Client: The target is rubrerythrin, with this sequence: MYQAPSYWRSLYYMRVDFVPIWSTGFAKAVQLIKEAVQGERNDELFYNELINLAPSQEQAAIIESIRNDERAHNKMFREMYRALTGQEVTGVSS

The starting minibinder is: SERKMLNFFKRLMREAKREIRKLKRKLKRAKKKSKAAREEIEIKIALTAIKNEKKFNVAMRVLKDEEIRKEVDKEFNKFLRIVD

Modelled complex:
């Protein structure tokens, strides 16, 4: 079972200064959205393989439901990228 | 059986550990340059840990075999030790 929130989460919040990231402007915001889209796609590949390996239809259906939620998130981030740049997400995963 | 799902998760953890080790090598080099460069890499390490925690949580929501669940938990904890 997943343990209580670990100290790396606390270190993350203690060490991260989001204000300078956002204050560096348009290019950084676009990069963060692109990274989010790429992360959602990698998660989709994980879900699809897990669905394929699930020994029961019940398990596969649960994983599929989770994947569909993540697809909605990916679509939203792609729309944000397009709105900000006028282009589709590009790079290694797109 | 759920054994194939476990083997897949083990492969994902090996890949995740490899990515963390790469980032830690970059962090070691960055510590001699600037605080900003170091912090950027630490953020990437944290994001990688959060992403893999999400995959662990999904696996634990769907796995039913108690022995397989114990093995998945063990593998994720090994990954967390590398993150630290």
């Amino acid at each position: 079972m997943y343990q209580a929130p670990s100290y790396w989460r606390s270190l993350y919040y203690m060490r991260v200064d989001f204000v300078p990231i956002w204050s560096t402007g348009f290019a950084k915001a676009v990069q963060l959205i692109k990274e989010a889209v790429q992360g959602e796609r990698n998660d989709e590949l994980f879900y699809n393989e897990l669905i394929n390996l699930a020994p029961s239809q019940e398990q596969a259906a649960i994983i599929e439901s989770i994947r569909n939620d993540e697809r909605a998130h990916n679509k939203m981030f792609r729309e944000m990228y397009r709105a900000l740049t006028g282009q589709e997400v590009t790079g290694v995963s797109s | 059986s759920e054994r194939k799902m476990l083997n897949f998760f083990k492969r994902l953890m090996r890949e995740a550990k490899r990515e963390i080790r790469k980032l830690k090598r970059k962090l070691k080099r960055a510590k001699k340059k600037s605080k900003a460069a170091r912090e950027e890499i630490e953020i990437k390490i944290a994001l990688t840990a959060i992403k893999n925690e999400k995959k662990f949580n999904v696996a634990m929501r769907v796995l039913k075999d108690e022995e397989i669940r114990k093995e998945v938990d063990k593998e994720f904890n090994k990954f967390l030790r590398i993150v630290d």

Consultant: All structures and effects on binding discussed here are computed predictions, not measurements.

Client: The first trial makes two swaps in the binder, S1M at its N-terminus and F8M in helix 1. What happens?

Consultant: The modelled interaction gets much weaker, so the starting design remains the current lead. Binder S1 only grazes target P55, whereas F8 rests against target F46, E49, L50 and L53. The variant cannot be placed reliably. A flexible methionine may suit that largely hydrophobic patch less well, but the two swaps are not tested apart.

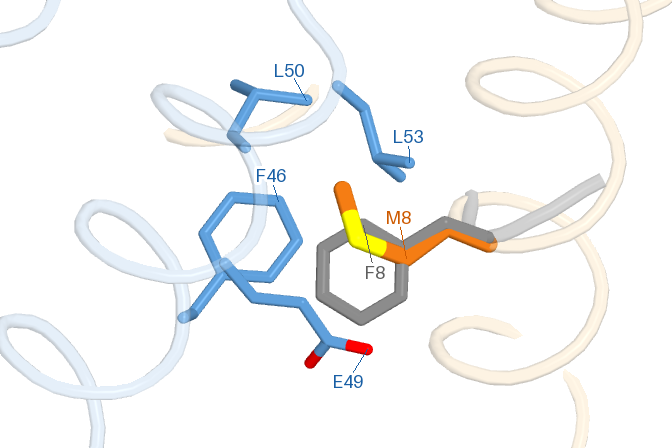
Binder swap F8M, with the old side chain in gray, the new one in orange, and target F46, E49, L50 and L53 in blue. Dashes in these pictures mark polar contacts in a single prediction; only those that persist from model to model count as bonds in the text.

Client: What about F56Y and V58A, both in helix 2?

Consultant: Predicted binding is about the same, and neither is kept. Binder position 56 loses its contact with target Y2, and the smaller A58 keeps target I66 but gives up F46 and Y47. As the pose shifts, binder M5 leaves target A54 and binder D84 leaves target Y7. A new salt bridge from binder K55 to target D43 may offset these losses.

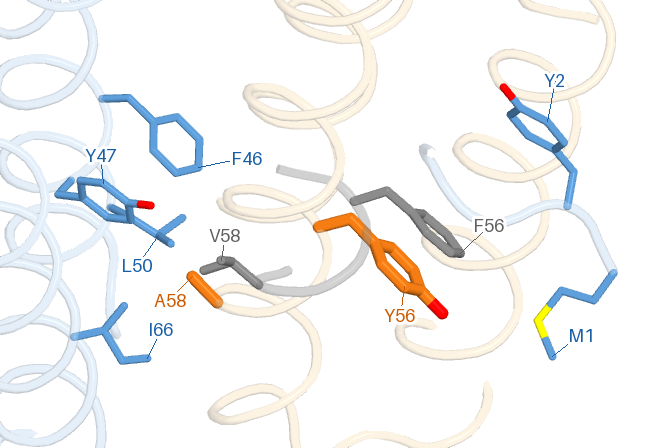
Binder swaps V58A and F56Y with target Y2, F46, Y47 and I66.

Client: How does F8L fare?

Consultant: It is predicted to bind more tightly and becomes the current lead. Leucine meets the same target residues as phenylalanine, but the binder repositions. Its K51 gains a salt bridge to target D43 and its K44 settles against target E35, although its E40 also comes near the like charge of E35. Binder V58 and D84 lose target F46 and Y7, respectively. The smaller hydrophobic side chain plausibly lets helix 2 sit more favorably.

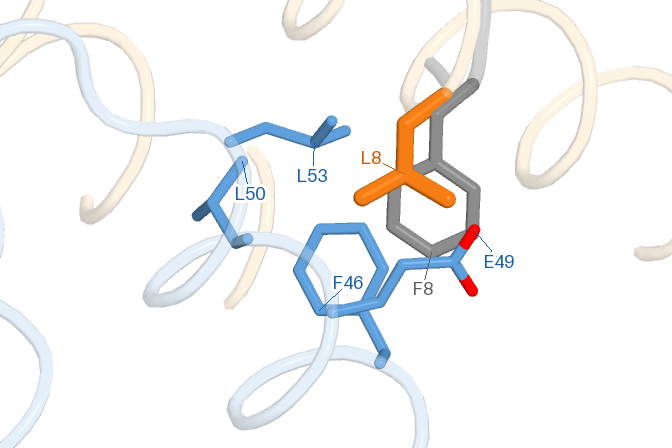
Binder swap F8L among target F46, E49, L50 and L53.

Client: And R11N in helix 1 with K55Y in helix 2?

Consultant: That pair is expected to reduce affinity and is dropped. Binder R11 and K55 form salt bridges with target E49 and D43, respectively. Asparagine finds no lasting partner, while tyrosine hydrogen-bonds to D43 and keeps target F46 but loses Y47. The shifted pose brings binder F9 onto target F46 and L50, which apparently does not make up for the lost charge pairing.

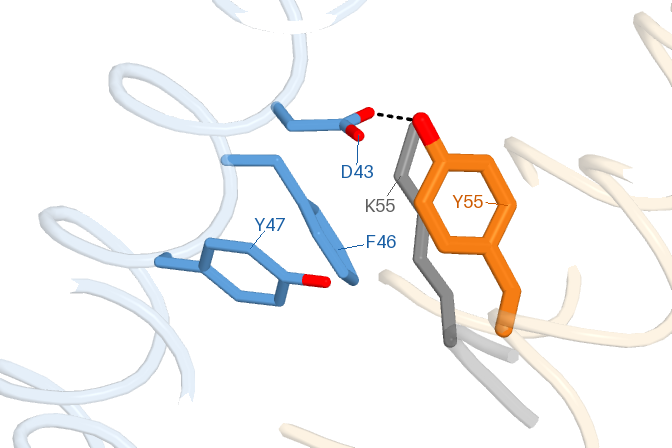
Binder swap K55Y beside target D43, F46 and Y47.

Client: What comes of E2K in helix 1 with N77E in helix 3?

Consultant: This is a far poorer predicted binder, so the current lead stands. Binder E2 lies against target P55 and hydrogen-bonds to Q59, while binder N77 has no regular contact. The variant has no dependable pose. Lysine's side chain cannot accept a hydrogen bond as glutamate's can, which may matter, though N77E could contribute too.

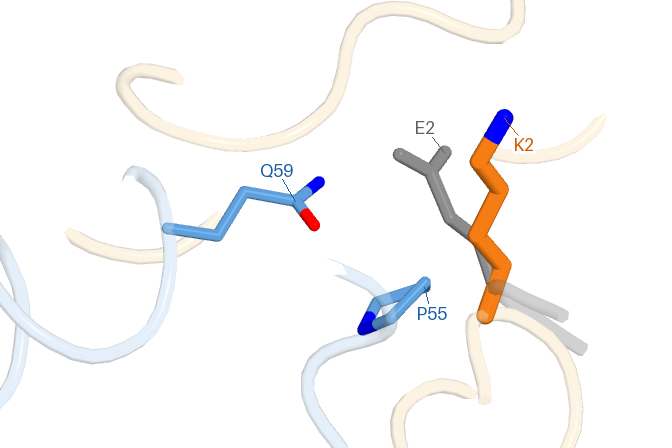
Binder swap E2K, overlaid on the earlier design's pose, with target P55 and Q59.

Client: What does E53A do in helix 2?

Consultant: The modelled interaction becomes much weaker, and the swap is discarded. Binder E53 reaches target Y2, W8 and R9 in the starting design, but has no stable partner in the current lead. The current contacts therefore do not explain why alanine leaves the binder's placement uncertain.

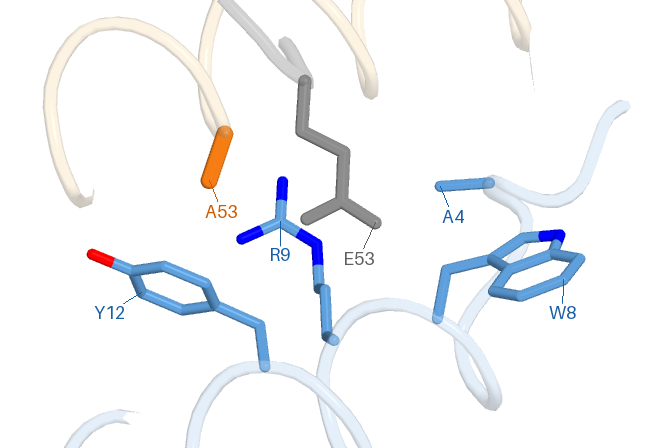
Binder swap E53A near target W8, R9 and Y12.

Client: Back at position 2, what about E2H alone?

Consultant: Predicted affinity falls sharply, so glutamate stays. No convincing pose emerges with histidine. This single swap shows that the position is sensitive, perhaps because a mostly neutral ring cannot reproduce glutamate's fit against target P55 and its hydrogen bond to Q59.

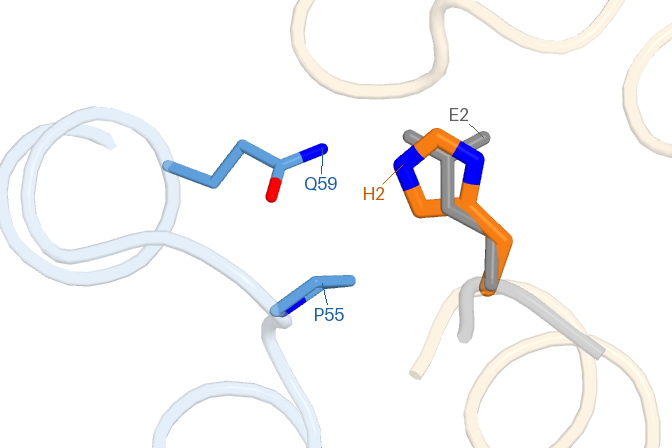
Binder swap E2H, superimposed on the earlier design's pose, with target P55 and Q59.

Client: How about D84Y, at the binder's C-terminus?

Consultant: It is predicted to bind more weakly and is not kept. Neither the aspartate nor the tyrosine holds a consistent contact with the target, so the added ring brings no evident packing. The pose moves, but the contacts give no clear cause for the decline.

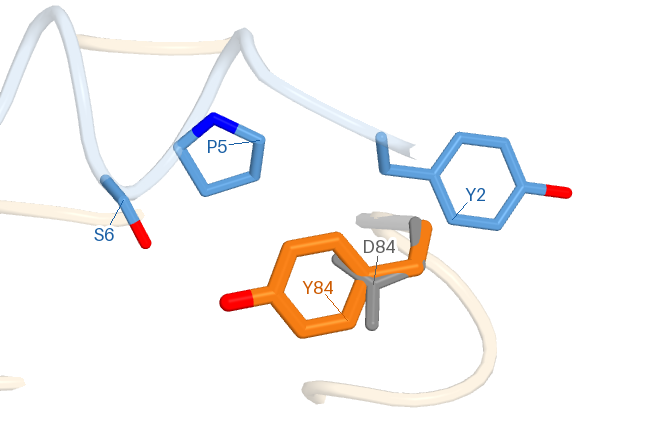
Binder swap D84Y with target Y2, P5 and S6.

Client: What is the effect of K4V in helix 1?

Consultant: A large loss of affinity is expected, and lysine stays. Binder K4 leans on target L53, whereas the valine variant has no trustworthy placement. Valine is shorter than lysine and less suited to a helix, so lost reach or a less stable helix could be responsible.

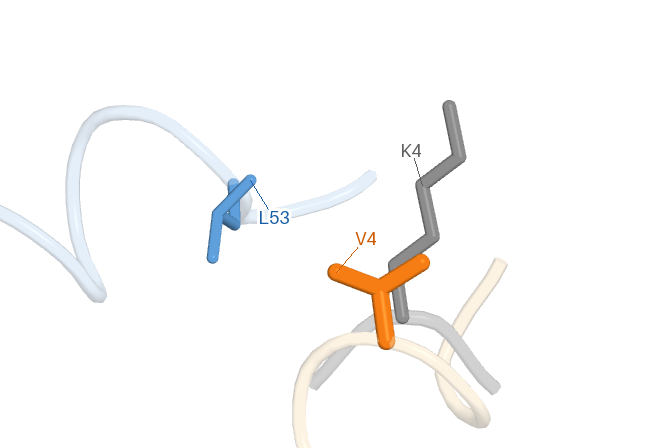
Binder swap K4V next to target L53.

Client: And R61F, toward the end of helix 2?

Consultant: It makes a much poorer predicted binder and is set aside. Binder R61 lies against target I62, but with phenylalanine the complex is no longer well defined. Even beside a hydrophobic residue, this position may need a flexible chain with a charged tip more than a rigid ring.

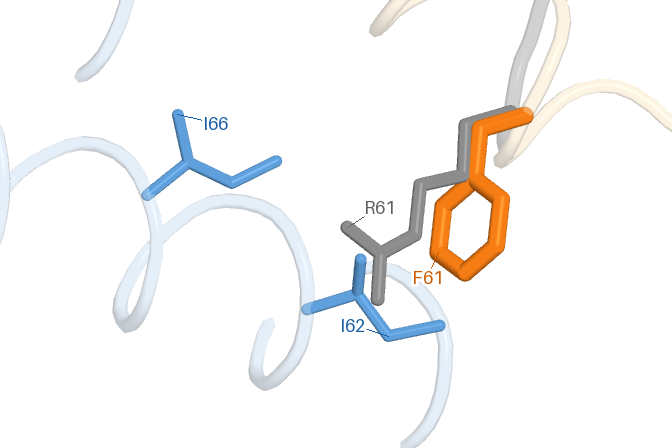
Binder swap R61F, laid onto the earlier design's pose, with target I62 and I66.

Client: What happens with L47M and K54I together in helix 2?

Consultant: The pair is predicted to bind far more weakly, so neither carries forward. Binder L47 only brushes target V16, L32 and E35, and binder K54 is just within reach of target Y47 and E70. The variant lacks a reliable pose. Removing a positive charge near E70 might hurt, but such light contacts do not settle which swap matters.

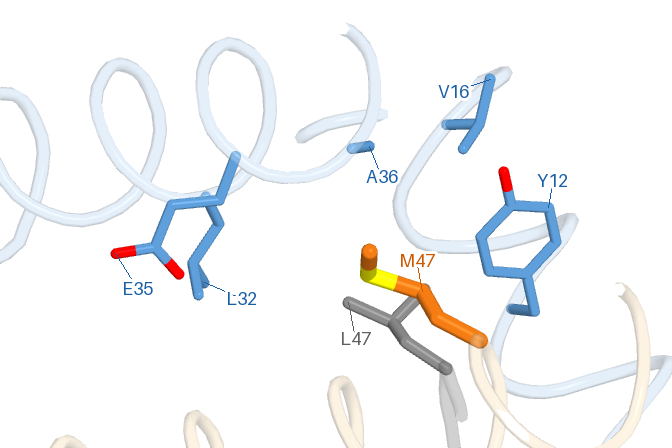
Binder swap L47M with target Y12, V16, L32, E35 and A36.

Client: Position 8 changes again with L8N. How does that go?

Consultant: The modelled interaction gets far weaker, and leucine is retained. Binder L8 nestles among target F46, E49, L50 and L53, while asparagine yields no credible arrangement. A polar amide is probably costly to bury there. Hydrophobicity alone may not suffice, though, given the earlier trial containing methionine.

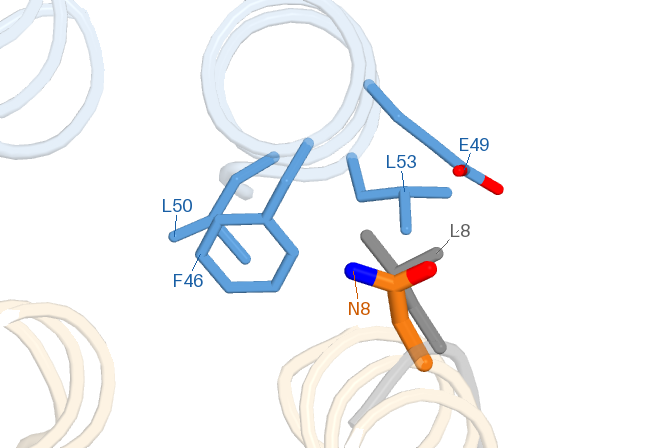
Binder swap L8N facing target F46, E49, L50 and L53.

Client: What about E2Q combined with E53R?

Consultant: They are expected to reduce affinity greatly, leaving the current lead unchanged. The binder can no longer be positioned with confidence. Glutamine could in principle preserve the hydrogen bond to target Q59, but lacks E2's charge, while arginine reverses the charge at a position with no firm contact. Both positions are sensitive to single swaps, so either could be responsible.

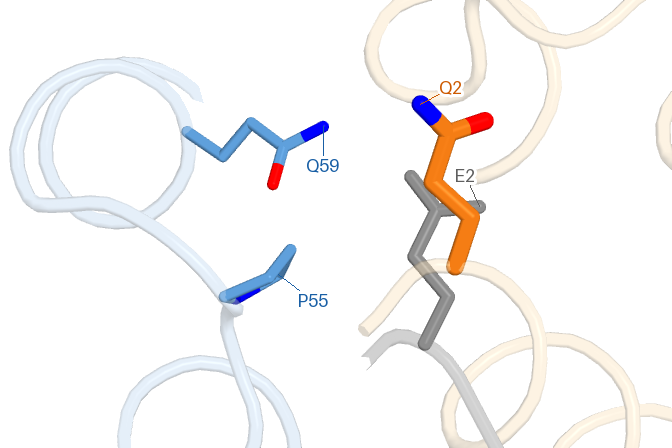
Binder swap E2Q beside target P55 and Q59.

Client: What does E40K do in the binder's helix 2?

Consultant: It is expected to enhance affinity and joins F8L in the current lead. Binder E40 sits close to target E35, putting two negative charges together. The lysine makes only glancing contact with target Q31, so the gain probably comes from relieving repulsion more than from new packing.

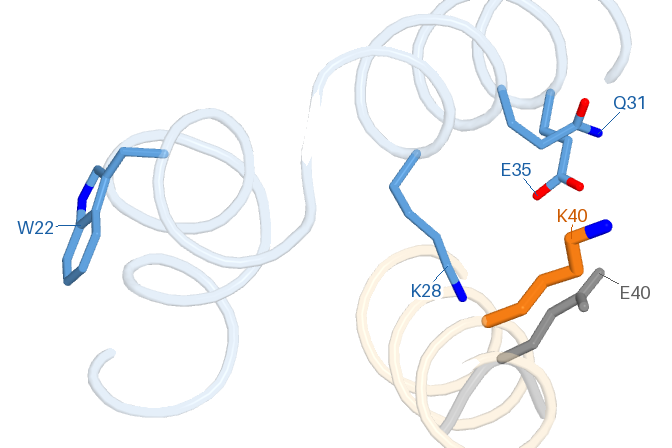
Binder swap E40K with target K28, Q31 and E35.

Client: And A59V with R61K, farther along that helix?

Consultant: The modelled interaction gets stronger, and both enter the current lead. Binder A59 has no persistent contact, but valine reaches target L50, extending the hydrophobic packing. K61 keeps arginine's positive charge and its contact with target I62. The new valine contact is the more obvious explanation, although neither swap is tested alone.

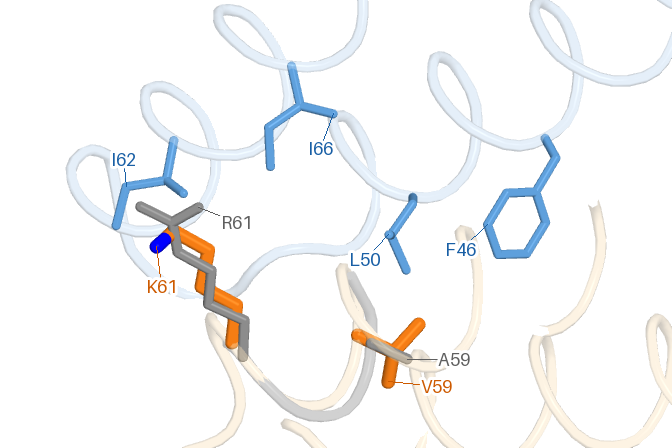
Binder swaps R61K and A59V with target F46, L50, I62 and I66.

Client: How do I43M in helix 2 and L80A in helix 3 fare?

Consultant: Expected affinity is essentially unchanged, and they are not adopted. Binder position 43 keeps target L32 and trades target K28 for Q31. Alanine at binder position 80 hardly reaches target W8, which leucine rests against, and binder K44 loses its salt bridge to target E35. The contacts do not show why those losses are tolerated.

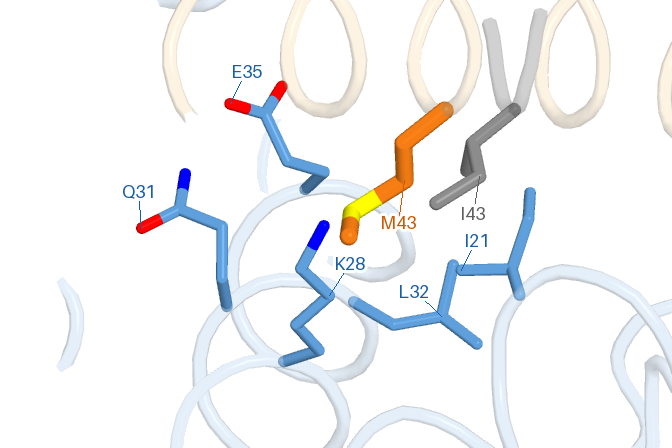
Binder swap I43M near target K28, Q31, L32 and E35.

Client: What about L12W in helix 1 with E42V in helix 2?

Consultant: The result is a far poorer predicted binder, and both are dropped. Binder L12 touches target F46, binder E42 has no settled target partner, and the variant's pose is uncertain. Tryptophan may crowd the packing around F46, or valine may destabilize helix 2.

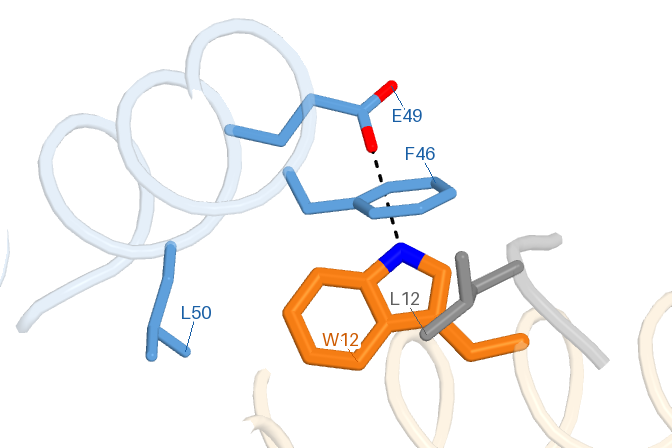
Binder swap L12W beside target F46, E49 and L50.

Client: What happens with R29A in helix 1?

Consultant: Predicted binding holds level, and the current lead keeps arginine. Neither side chain engages the target consistently, which fits a position away from the interface.

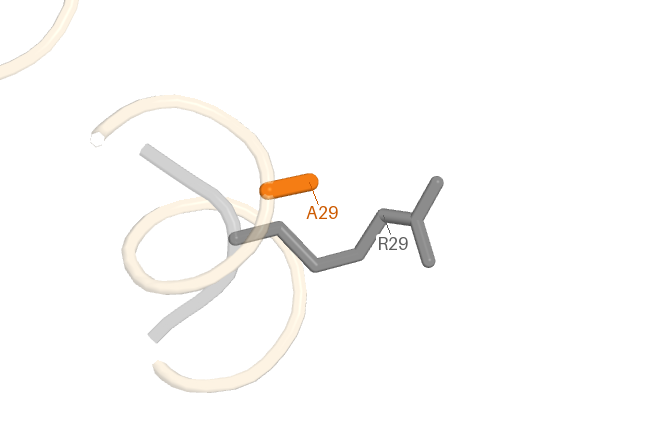
Binder swap R29A, with no target residue near enough to draw.

Client: How does L47V with V58A turn out, both in helix 2?

Consultant: This is a better predicted binder and becomes the current lead. Both side chains shrink: V47 keeps target E35 but loses L32, and A58 keeps target I66 but loses Y47 and I63. Meanwhile, binder K54 gains a salt bridge with target E70, perhaps helped by the reduced bulk. V58A also appears in the earlier neutral pairing with F56Y, on a different background, so neither swap earns the credit alone.

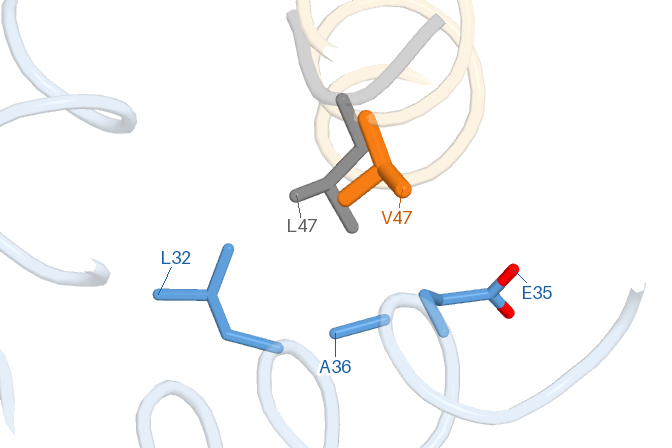
Binder swap L47V with target L32, E35 and A36.

Client: Which design is best overall?

Consultant: The current lead, carrying F8L, E40K, L47V, V58A, A59V and R61K. It is predicted to bind far more tightly than the start, with a confidently modelled interface. Its sequence is: SERKMLNLFKRLMREAKREIRKLKRKLKRAKKKSKAAREKIEIKIAVTAIKNEKKFNAVMKVLKDEEIRKEVDKEFNKFLRIVD

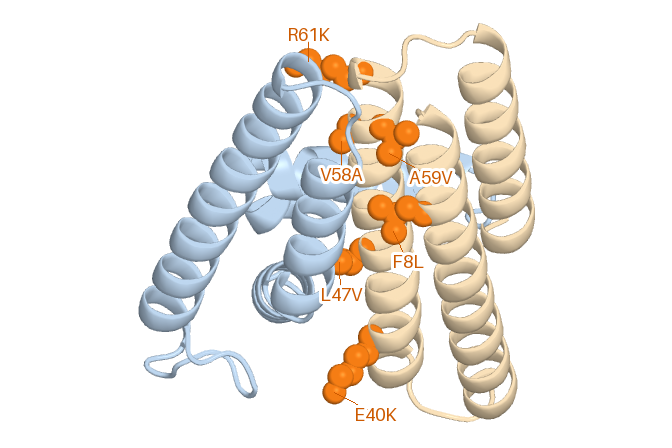
The whole final complex, with the target in pale blue, the binder in pale orange and side chains that differ from the start as orange spheres.

Client: So what does this target want from a binder?

Consultant: The predictions favor moderately sized hydrophobic side chains over target F46, L50 and L53, supplied by binder M5, L8, L12 and V59. Leucine at position 8 has the most direct support. Further packing comes from binder I43 on target L32, binder I50 and L80 on target W8, and binder V62 on target I62 and I63. Small residues at binder positions 47 and 58 are favored as a pair.

Around that packing, the predictions favor positive charges facing the target's acidic residues: binder R11 with target E49, K44 with E35, K51 and K55 with D43, K54 with E70, and K64 with E58. They also favor keeping glutamate at binder positions 2 and 53, near target Q59 and R9, and long, positively charged side chains at 4 and 61.

They argue against an acidic residue at binder position 40, a polar amide at 8, and an aromatic ring at 61 or 84. Rings at 12 and 55 also look unfavorable, though that evidence comes only from paired swaps.